Fitting a minibinder to Archease

This site on bacterial Archease poses a mixed chemical problem. An exposed strand edge offers backbone hydrogen bonds, the helix beside it presents nonpolar side chains, and charged residues border both. A binder has to replace the water around all of these with suitable partners.

Target sequence: MRSATAGFSLHPHTADIRLQVWAPTLQELFCVAAQGLAEVLVPEGCRRPAAPLRRWYRFAVHSPDETALLVDFLSMVLLASYLRRALFCRVRFLEFTPTSLQARLMGYSVEGFQQDVKAVTYHEAQIRLSEQGYEAWLVLDV

Starting minibinder, 69 residues: QPRYRIFVEGRHARLELEDDDGSRYELEIFDEGDGDEEETRESLRRELEEFRDLLIAVLAYRRRRRRRR

Backbone model:
């Protein structure tokens, strides 16, 4: 029986945070991964009323494979978050393939982040597909 | 060394960046305010220049720690 749910979990360690994500589709996997990153930056931040940003962002990423695409995608979200001091809780994909995406970021301003993240890393990153759906583990340097 | 271009037109700006490994990144910013157009263009350019600098730094950092796939 294939799981119809999508989600994430956080596993803090001394020098990094391990982010587990799962979803029925690859596109949803990227969505919950962005939600997981936002949860690291500001715990429970995505449950707050959002003031609209005056500027909105659209980005495109082209990477060699789907794991690289996921890491590169999250890196772009992380950079946008720091630059705008914003929390991007939702992502809408305008185009999505295993090696290319175009996305609009939807979020709001925050006063600061409760956890710094230096980088989303390729360390042991792997997307797996099984009867249960897609799953990935990601290591965030903190 | 990554190559980049920045375009600013009206209340819209776009950064294009290509890393040495062929990975490509585009970021577009759309300003929905009604402020002065010239000030808006300058602000958009500065924002993309900052994003560019941060992206280049992250790519260099990851290269030093791990190779991209």
């Amino acid at each position: 029986m294939r799981s119809a749910t999508a989600g994430f979990s956080l596993h803090p360690h001394t020098a990094d945070i391990r982010l587990q994500v799962w979803a029925p589709t690859l596109q949803e996997l990227f969505c919950v991964a962005a939600q997981g990153l936002a949860e690291v930056l500001v715990p429970e931040g995505c449950r707050r009323p959002a003031a609209p940003l005056r500027r909105w962002y659209r980005f495109a990423v082209h990477s060699p494979d789907e794991t690289a695409l996921l890491v590169d995608f999250l890196s772009m979200v992380l950079l946008a978050s720091y630059l705008r001091r914003a929390l991007f809780c939702r992502v809408r994909f305008l185009e999505f393939t295993p090696t290319s995406l175009q996305a609009r970021l939807m979020g709001y301003s925050v006063e600061g982040f409760q956890q710094d993240v230096k980088a989303v890393t390729y360390h042991e990153a792997q997307i797996r597909l099984s009867e249960q759906g897609y799953e990935a583990w990601l290591v965030l340097d903190v | 060394q990554p190559r980049y271009r920045i375009f600013v037109e009206g209340r819209h700006a776009r950064l294009e960046l290509e890393d040495d490994d062929g990975s490509r990144y585009e970021l577009e910013i759309f300003d929905e305010g009604d402020g002065d157009e010239e000030e808006t263009r300058e602000s958009l350019r500065r924002e993309l220049e900052e994003f560019r600098d941060l992206l280049i730094a992250v790519l260099a950092y990851r290269r030093r720690r791990r190779r991209r796939r």

All structures and binding effects described here are computed, and none is measured. The binder lays its third strand along the target's strand edge and its helix against the target's helix. Each mutant is made from the running best, initially the starting design. Swapped residues always belong to the binder, and the partners they touch belong to the target.

1. Problem: Glu26 pairs backbones with target Ala60, while Arg68 has no steady partner. What is the expected effect of valine in place of Glu26 and glutamine in place of Arg68? Solution: Binding is likely comparable, and the running best stays. Val26 keeps the hydrogen bond and packing with Ala60, plausibly because backbone pairing needs no particular side chain.

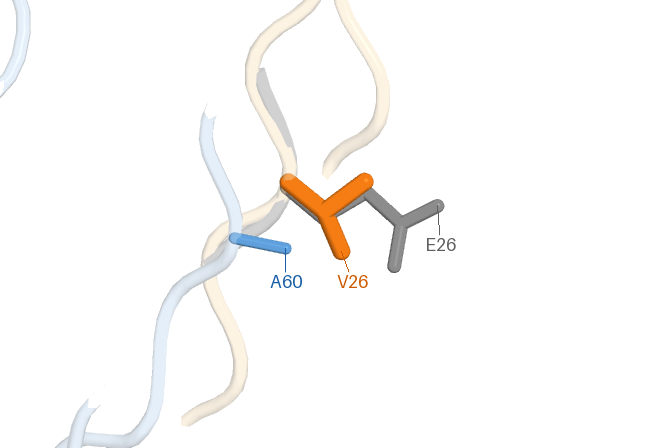
Valine in place of Glu26 beside target Ala60, with the old side chain gray, the new one orange and the target blue. The close-ups each come from a single predicted structure, whose polar contacts are dashed; the discussion ignores those that don't recur across predictions.

2. Problem: On the binder helix, Glu47 forms salt bridges with target Arg55 and Arg84 and a hydrogen bond with Tyr57, while Leu55 covers Met76 and Leu79. Is the interaction likely to be reinforced by histidine in place of Glu47 and glycine in place of Leu55? Solution: No, it is predicted to be severely undermined. His47 keeps the Tyr57 bond but neither salt bridge, and Gly55 only grazes Leu79. Lost charge pairing and lost packing may both contribute.

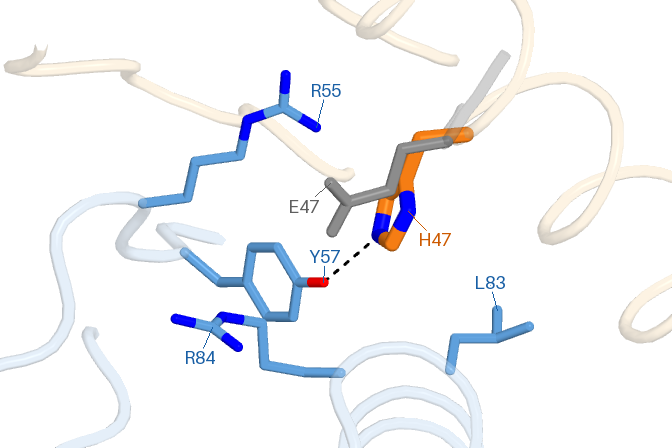
Histidine in place of Glu47, with target Arg55, Tyr57, Leu83 and Arg84.

3. Problem: Glu26 pairs with target Ala60, and Leu27 rests on Tyr57. Would lysine in place of Glu26 and glutamine in place of Leu27 hurt binding? Solution: Yes, they are predicted to hurt. Lys26 retains the Ala60 contacts, but Gln27 merely brushes its neighbours. A polar amide probably suits this largely nonpolar spot poorly, though the lysine could share the blame.

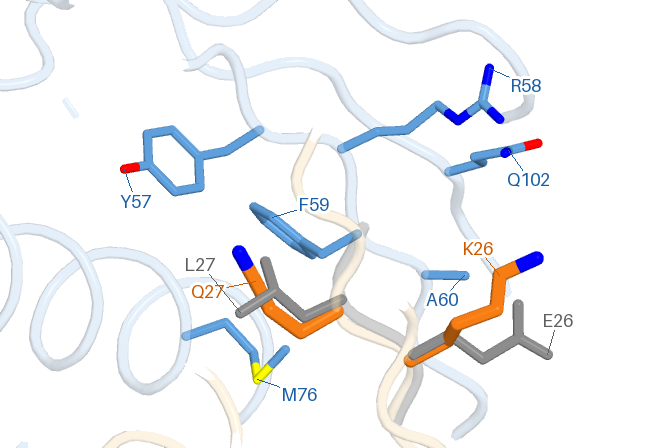
Lysine in place of Glu26 and glutamine in place of Leu27, near target Tyr57, Phe59, Ala60 and Met76.

4. Problem: Asp31 forms a salt bridge with target Arg55, and Phe51 lies across Met76, Leu79, Ala80 and Leu83. Do asparagine in place of Asp31 and threonine in place of Phe51 make a better or a worse binder? Solution: A far worse one, by prediction. The complex cannot be modelled reliably, so there are no new contacts to interpret. Threonine is probably too small for the nonpolar patch, and asparagine lacks the charge to pair with Arg55.

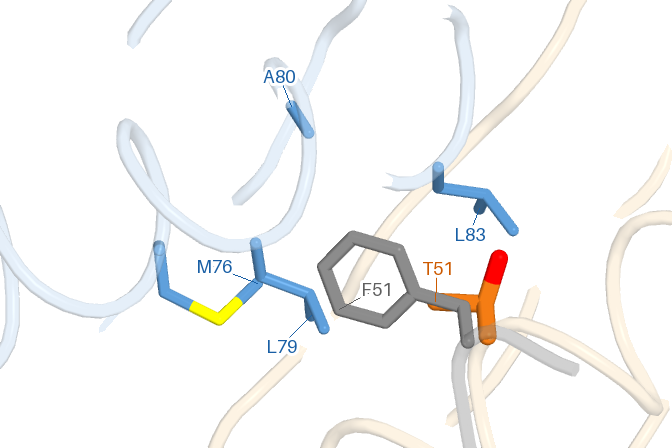
Threonine in place of Phe51, with target Met76, Leu79, Ala80 and Leu83.

5. Problem: Tyr25 sits against target Val61, Asp72 and Met76, while Glu32 hydrogen-bonds to Trp56 and the Arg54 backbone. What outcome is expected from phenylalanine in place of Tyr25 and aspartate in place of Glu32? Solution: Binding is likely improved, and this mutant becomes the running best. Phe25 keeps the same partners, Asp32 keeps the hydrogen bonds without packing against Trp56, and binder Leu27 now reaches Phe59. Shedding a partly buried hydroxyl may help, but neither swap is tested alone.

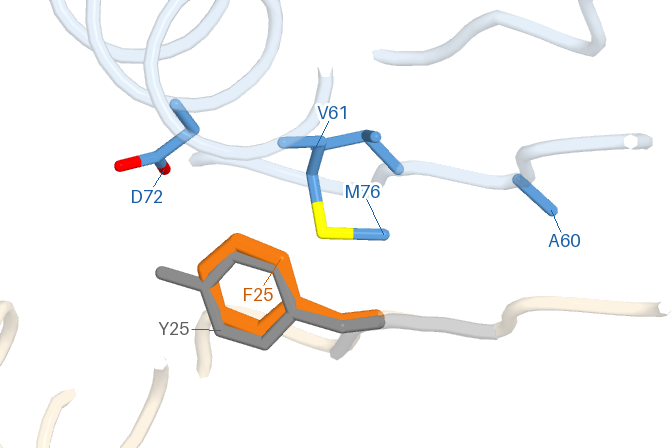
Phenylalanine in place of Tyr25, with target Val61, Asp72 and Met76.

6. Problem: Phe25 touches target Val61, Asp72 and Met76, and Asp31 pairs with Arg55. Are glutamine in place of Phe25 and glutamine in place of Asp31 likely to reinforce the interaction? Solution: No, a large loss is predicted. Gln25 holds only Met76, Gln31 finds no lasting partner, and backbone bonds to target Arg54 and Trp56 disappear. The ring and the salt bridge may each help seat the strand.

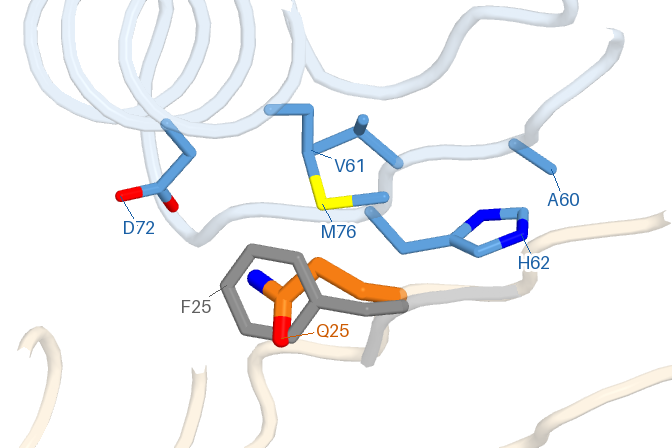
Glutamine in place of Phe25, with target Val61, Asp72 and Met76.

7. Problem: Leu27 contacts target Tyr57 and Phe59, and Leu54 contacts Leu79. Would phenylalanine in place of Leu27 and isoleucine in place of Leu54 hurt binding? Solution: No real effect is predicted, and neither swap is kept. Phe27 spans Tyr57, Met76, Ala80 and Leu83, while Ile54 stays on Leu79. The contacts do not explain why the broader packing brings no gain.

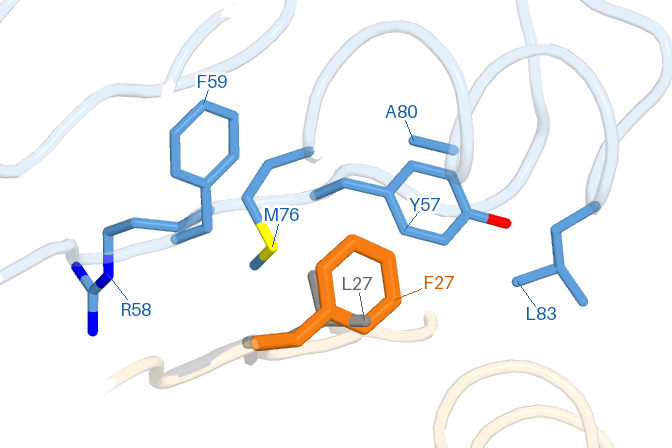
Phenylalanine in place of Leu27, with target Tyr57, Phe59, Met76, Ala80 and Leu83.

8. Problem: Glu26 lies against target Ala60, and Phe30 against Trp56 and Arg58. Is the binder better or worse with alanine in place of Glu26 and leucine in place of Phe30? Solution: Neither; predicted binding stays comparable, and the running best stands. Both positions lose their packing but keep their backbone hydrogen bonds, suggesting that the backbone does most of the work here.

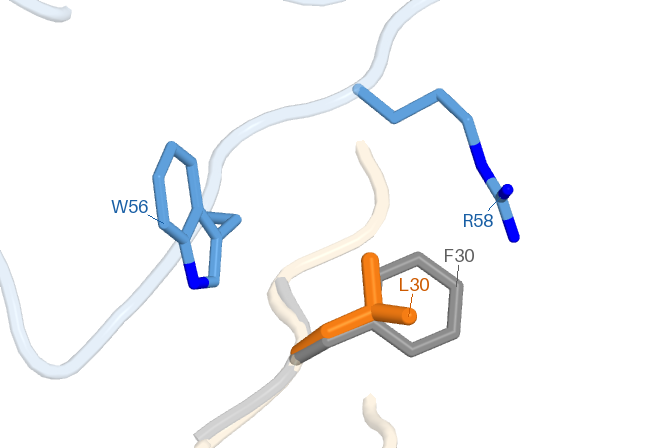
Leucine in place of Phe30, with target Trp56 and Arg58.

9. Problem: Glu47 links target Arg55, Tyr57 and Arg84, and Leu54 leans on Leu79. What should follow from glutamine in place of Glu47 and tyrosine in place of Leu54? Solution: Binding is expected to be greatly impaired. Tyr54 still meets Leu79, but Gln47 loses the salt bridges and the hydrogen bond, and packing thins along the binder strand. Since glutamine nearly matches glutamate in shape, the missing charge is a likely cause, although tyrosine's bulk may add to it.

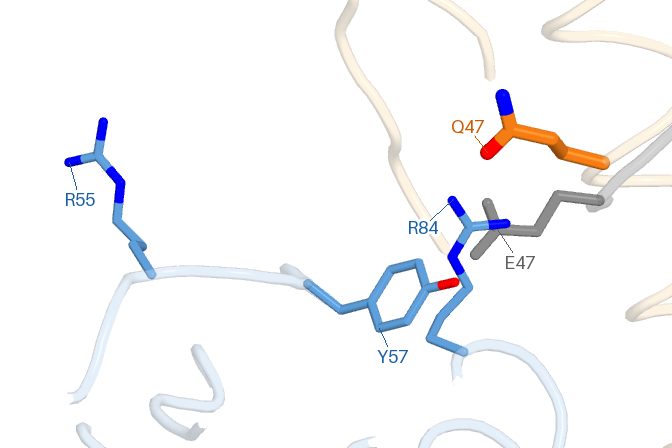
Glutamine in place of Glu47, with target Arg55, Tyr57 and Arg84.

10. Problem: In the binder's loops, Gly33 just reaches target Arg54 and Arg67 makes no stable contact. Is the interaction likely to be reinforced by aspartate in place of Gly33 and lysine in place of Arg67? Solution: No, it is likely left as is, and the swaps are dropped. Asp33 gains a salt bridge to Arg54, while Lys67 remains free. An ion pair on a loop may only just repay the cost of displacing water.

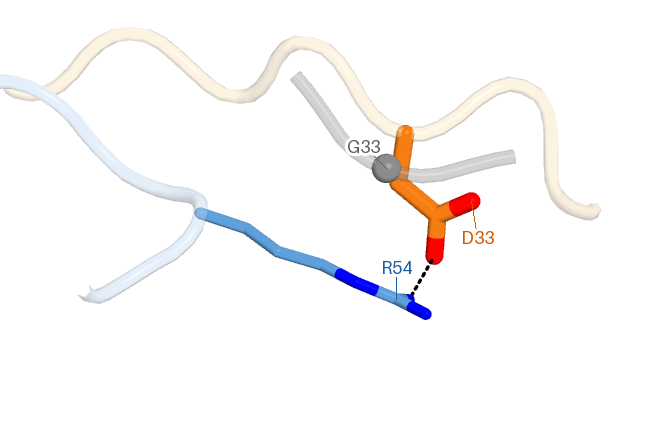
Aspartate in place of Gly33, with target Arg54.

11. Problem: Phe30 rests on target Trp56 and Arg58, and Arg66 on Tyr122. Would valine in place of Phe30 and glutamine in place of Arg66 weaken the binder's hold? Solution: No, little change is predicted, and the running best remains. Val30 keeps only the backbone bond to Trp56, and Gln66 still meets Tyr122. The ring at position 30 again appears dispensable.

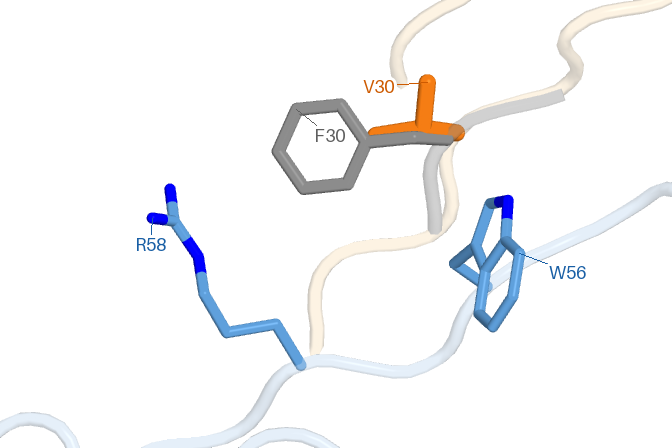
Valine in place of Phe30, with target Trp56 and Arg58.

12. Problem: Glu26 pairs with target Ala60, and Glu47 engages Arg55, Tyr57 and Arg84. Do arginine in place of Glu26 and glutamine in place of Glu47 give a better or a worse binder? Solution: A much worse binder is predicted. It shifts on the target, both new residues make only glancing contact, and backbone bonds to Ala60 and Trp56 are lost. Removing two acids and adding a base probably suits this arginine-rich surface badly.

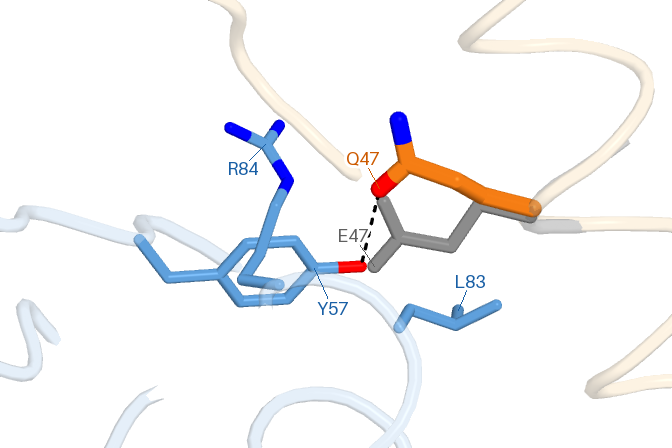
Glutamine in place of Glu47 near target Tyr57, Leu83 and Arg84, with the old binder laid onto the new pose.

13. Problem: Leu54 touches target Leu79, and Leu55 touches both Met76 and Leu79. How should phenylalanine in place of Leu54 and asparagine in place of Leu55 compare with the running best? Solution: Binding is likely impaired. Phe54 spreads over Ser75, Met76 and Leu79, but Asn55 leaves Leu79, and binder Tyr61 loses Ala119 and Asp141. A polar residue on the nonpolar face, or crowding by the ring, may unsettle the helix.

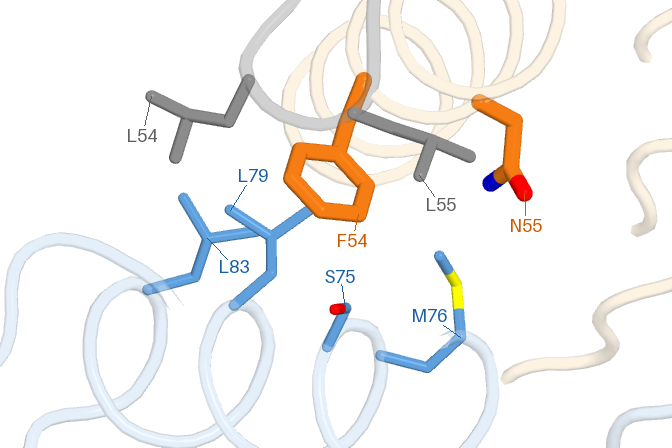
Phenylalanine in place of Leu54 and asparagine in place of Leu55, with target Ser75, Met76 and Leu79.

14. Problem: Glu26 pairs with target Ala60. Arg62 lies against Val71 and Tyr122, with a salt bridge to Asp72 and a hydrogen bond to Ser75. Are valine in place of Glu26 and glutamine in place of Arg62 likely to reinforce the interaction? Solution: Yes, it is predicted to be reinforced, giving a new running best. Val26 keeps the backbone pairing. Gln62 gives up Val71 and Asp72, retains Ser75 and Tyr122, and adds a hydrogen bond to the Val120 backbone. Mutant 1 carries Val26 without benefit, which hints that the amide's fit matters more, though it is not isolated.

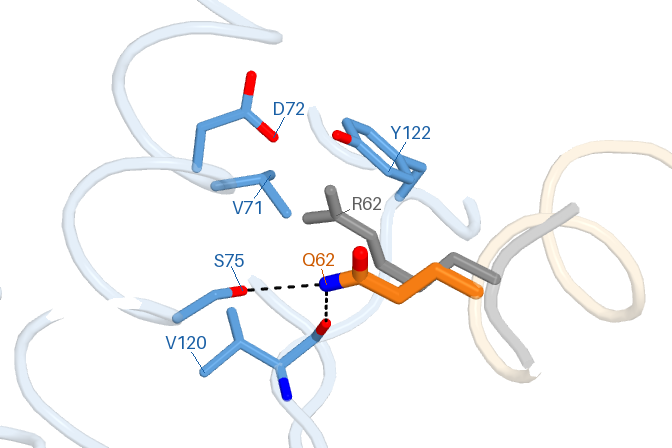
Glutamine in place of Arg62, with target Asp72, Ser75, Val120 and Tyr122.

15. Problem: Ser43 hydrogen-bonds to target Arg55, and Glu47 holds Arg55, Tyr57 and Arg84. Would asparagine in place of Ser43 and arginine in place of Glu47 hurt binding? Solution: Yes, they are predicted to hurt badly. Asn43 has no steady partner, Arg47 sits close to the positive Arg84, and binder Glu28 lets go of Arg58. As in mutants 2, 9 and 12, losing the acid is the probable cause, here compounded by repulsion.

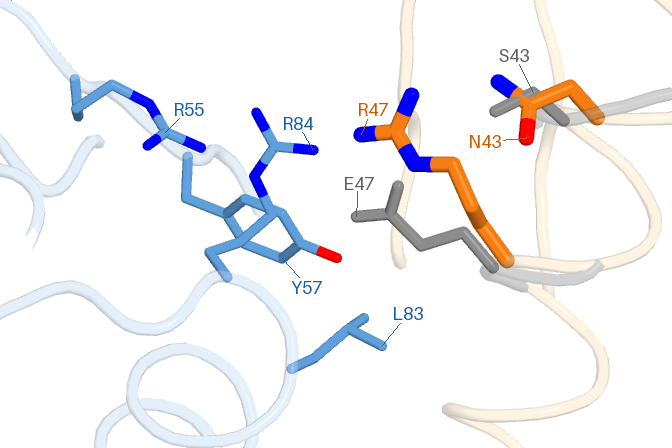
Arginine in place of Glu47 and asparagine in place of Ser43, with target Arg55, Tyr57 and Arg84.

16. Problem: Ser23 hydrogen-bonds to target Asp72, and Leu27 touches Tyr57. Do arginine in place of Ser23 and phenylalanine in place of Leu27 make a better or a worse binder? Solution: A better one, by prediction, and both swaps are kept. Arg23 forms a salt bridge with Asp72, lies against Pro64 and Tyr122, and hydrogen-bonds to Tyr122. Phe27 again spans Tyr57, Met76, Ala80 and Leu83. Because mutant 7 has that ring without a gain, the arginine is the likelier contributor, but the two may act together.

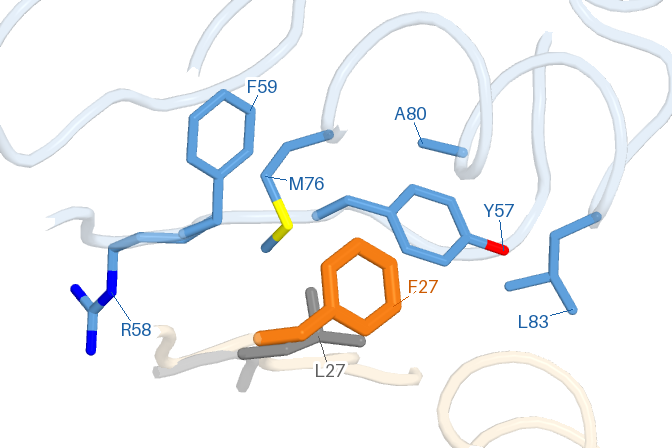
Phenylalanine in place of Leu27, with target Tyr57, Met76, Ala80 and Leu83.

Mutant 16 is the best design overall. It differs from the start by Arg23, Phe25, Val26, Phe27, Asp32 and Gln62, and is predicted to bind far better, with a confidently modelled interface.

Final sequence: QPRYRIFVEGRHARLELEDDDGRRFVFEIFDDGDGDEEETRESLRRELEEFRDLLIAVLAYQRRRRRRR

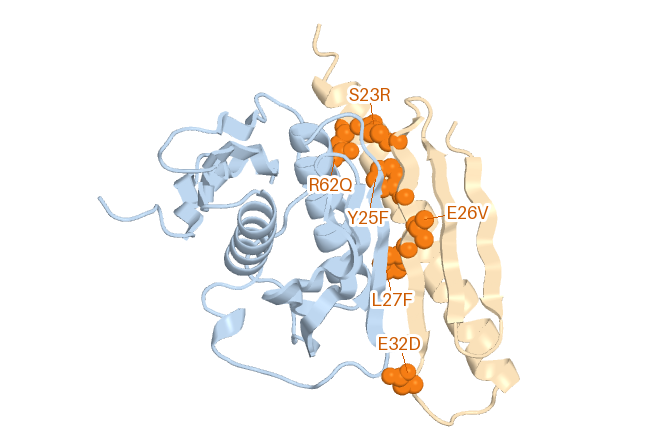
The final complex, with the target pale blue, the binder pale orange and the side chains that differ from the start as orange spheres.

The predictions favor a binder strand whose positions 24, 26, 28 and 30 pair backbones with target His62, Ala60, Arg58 and Trp56, with some freedom of side chain at 26 and 30. They favor nonpolar cover for the patch around target Met76, Leu79 and Leu83, supplied by phenylalanines at binder positions 25, 27 and 51 and leucines at 54 and 55. Glutamate at 47, between target Arg55 and Arg84, has the most consistent support: every mutant lacking it fares far worse, although each carries a second swap. Aspartate at 31 appears worth keeping on thinner evidence. Near target Asp72, Ser75 and Tyr122, the favored design places arginine at 23 and glutamine at 62.

The predictions argue against neutralizing or reversing the charge at binder position 47, and against small or polar replacements at 25, 27, 51 and 55. An added contact, such as a salt bridge from loop position 33, does not by itself ensure better predicted binding.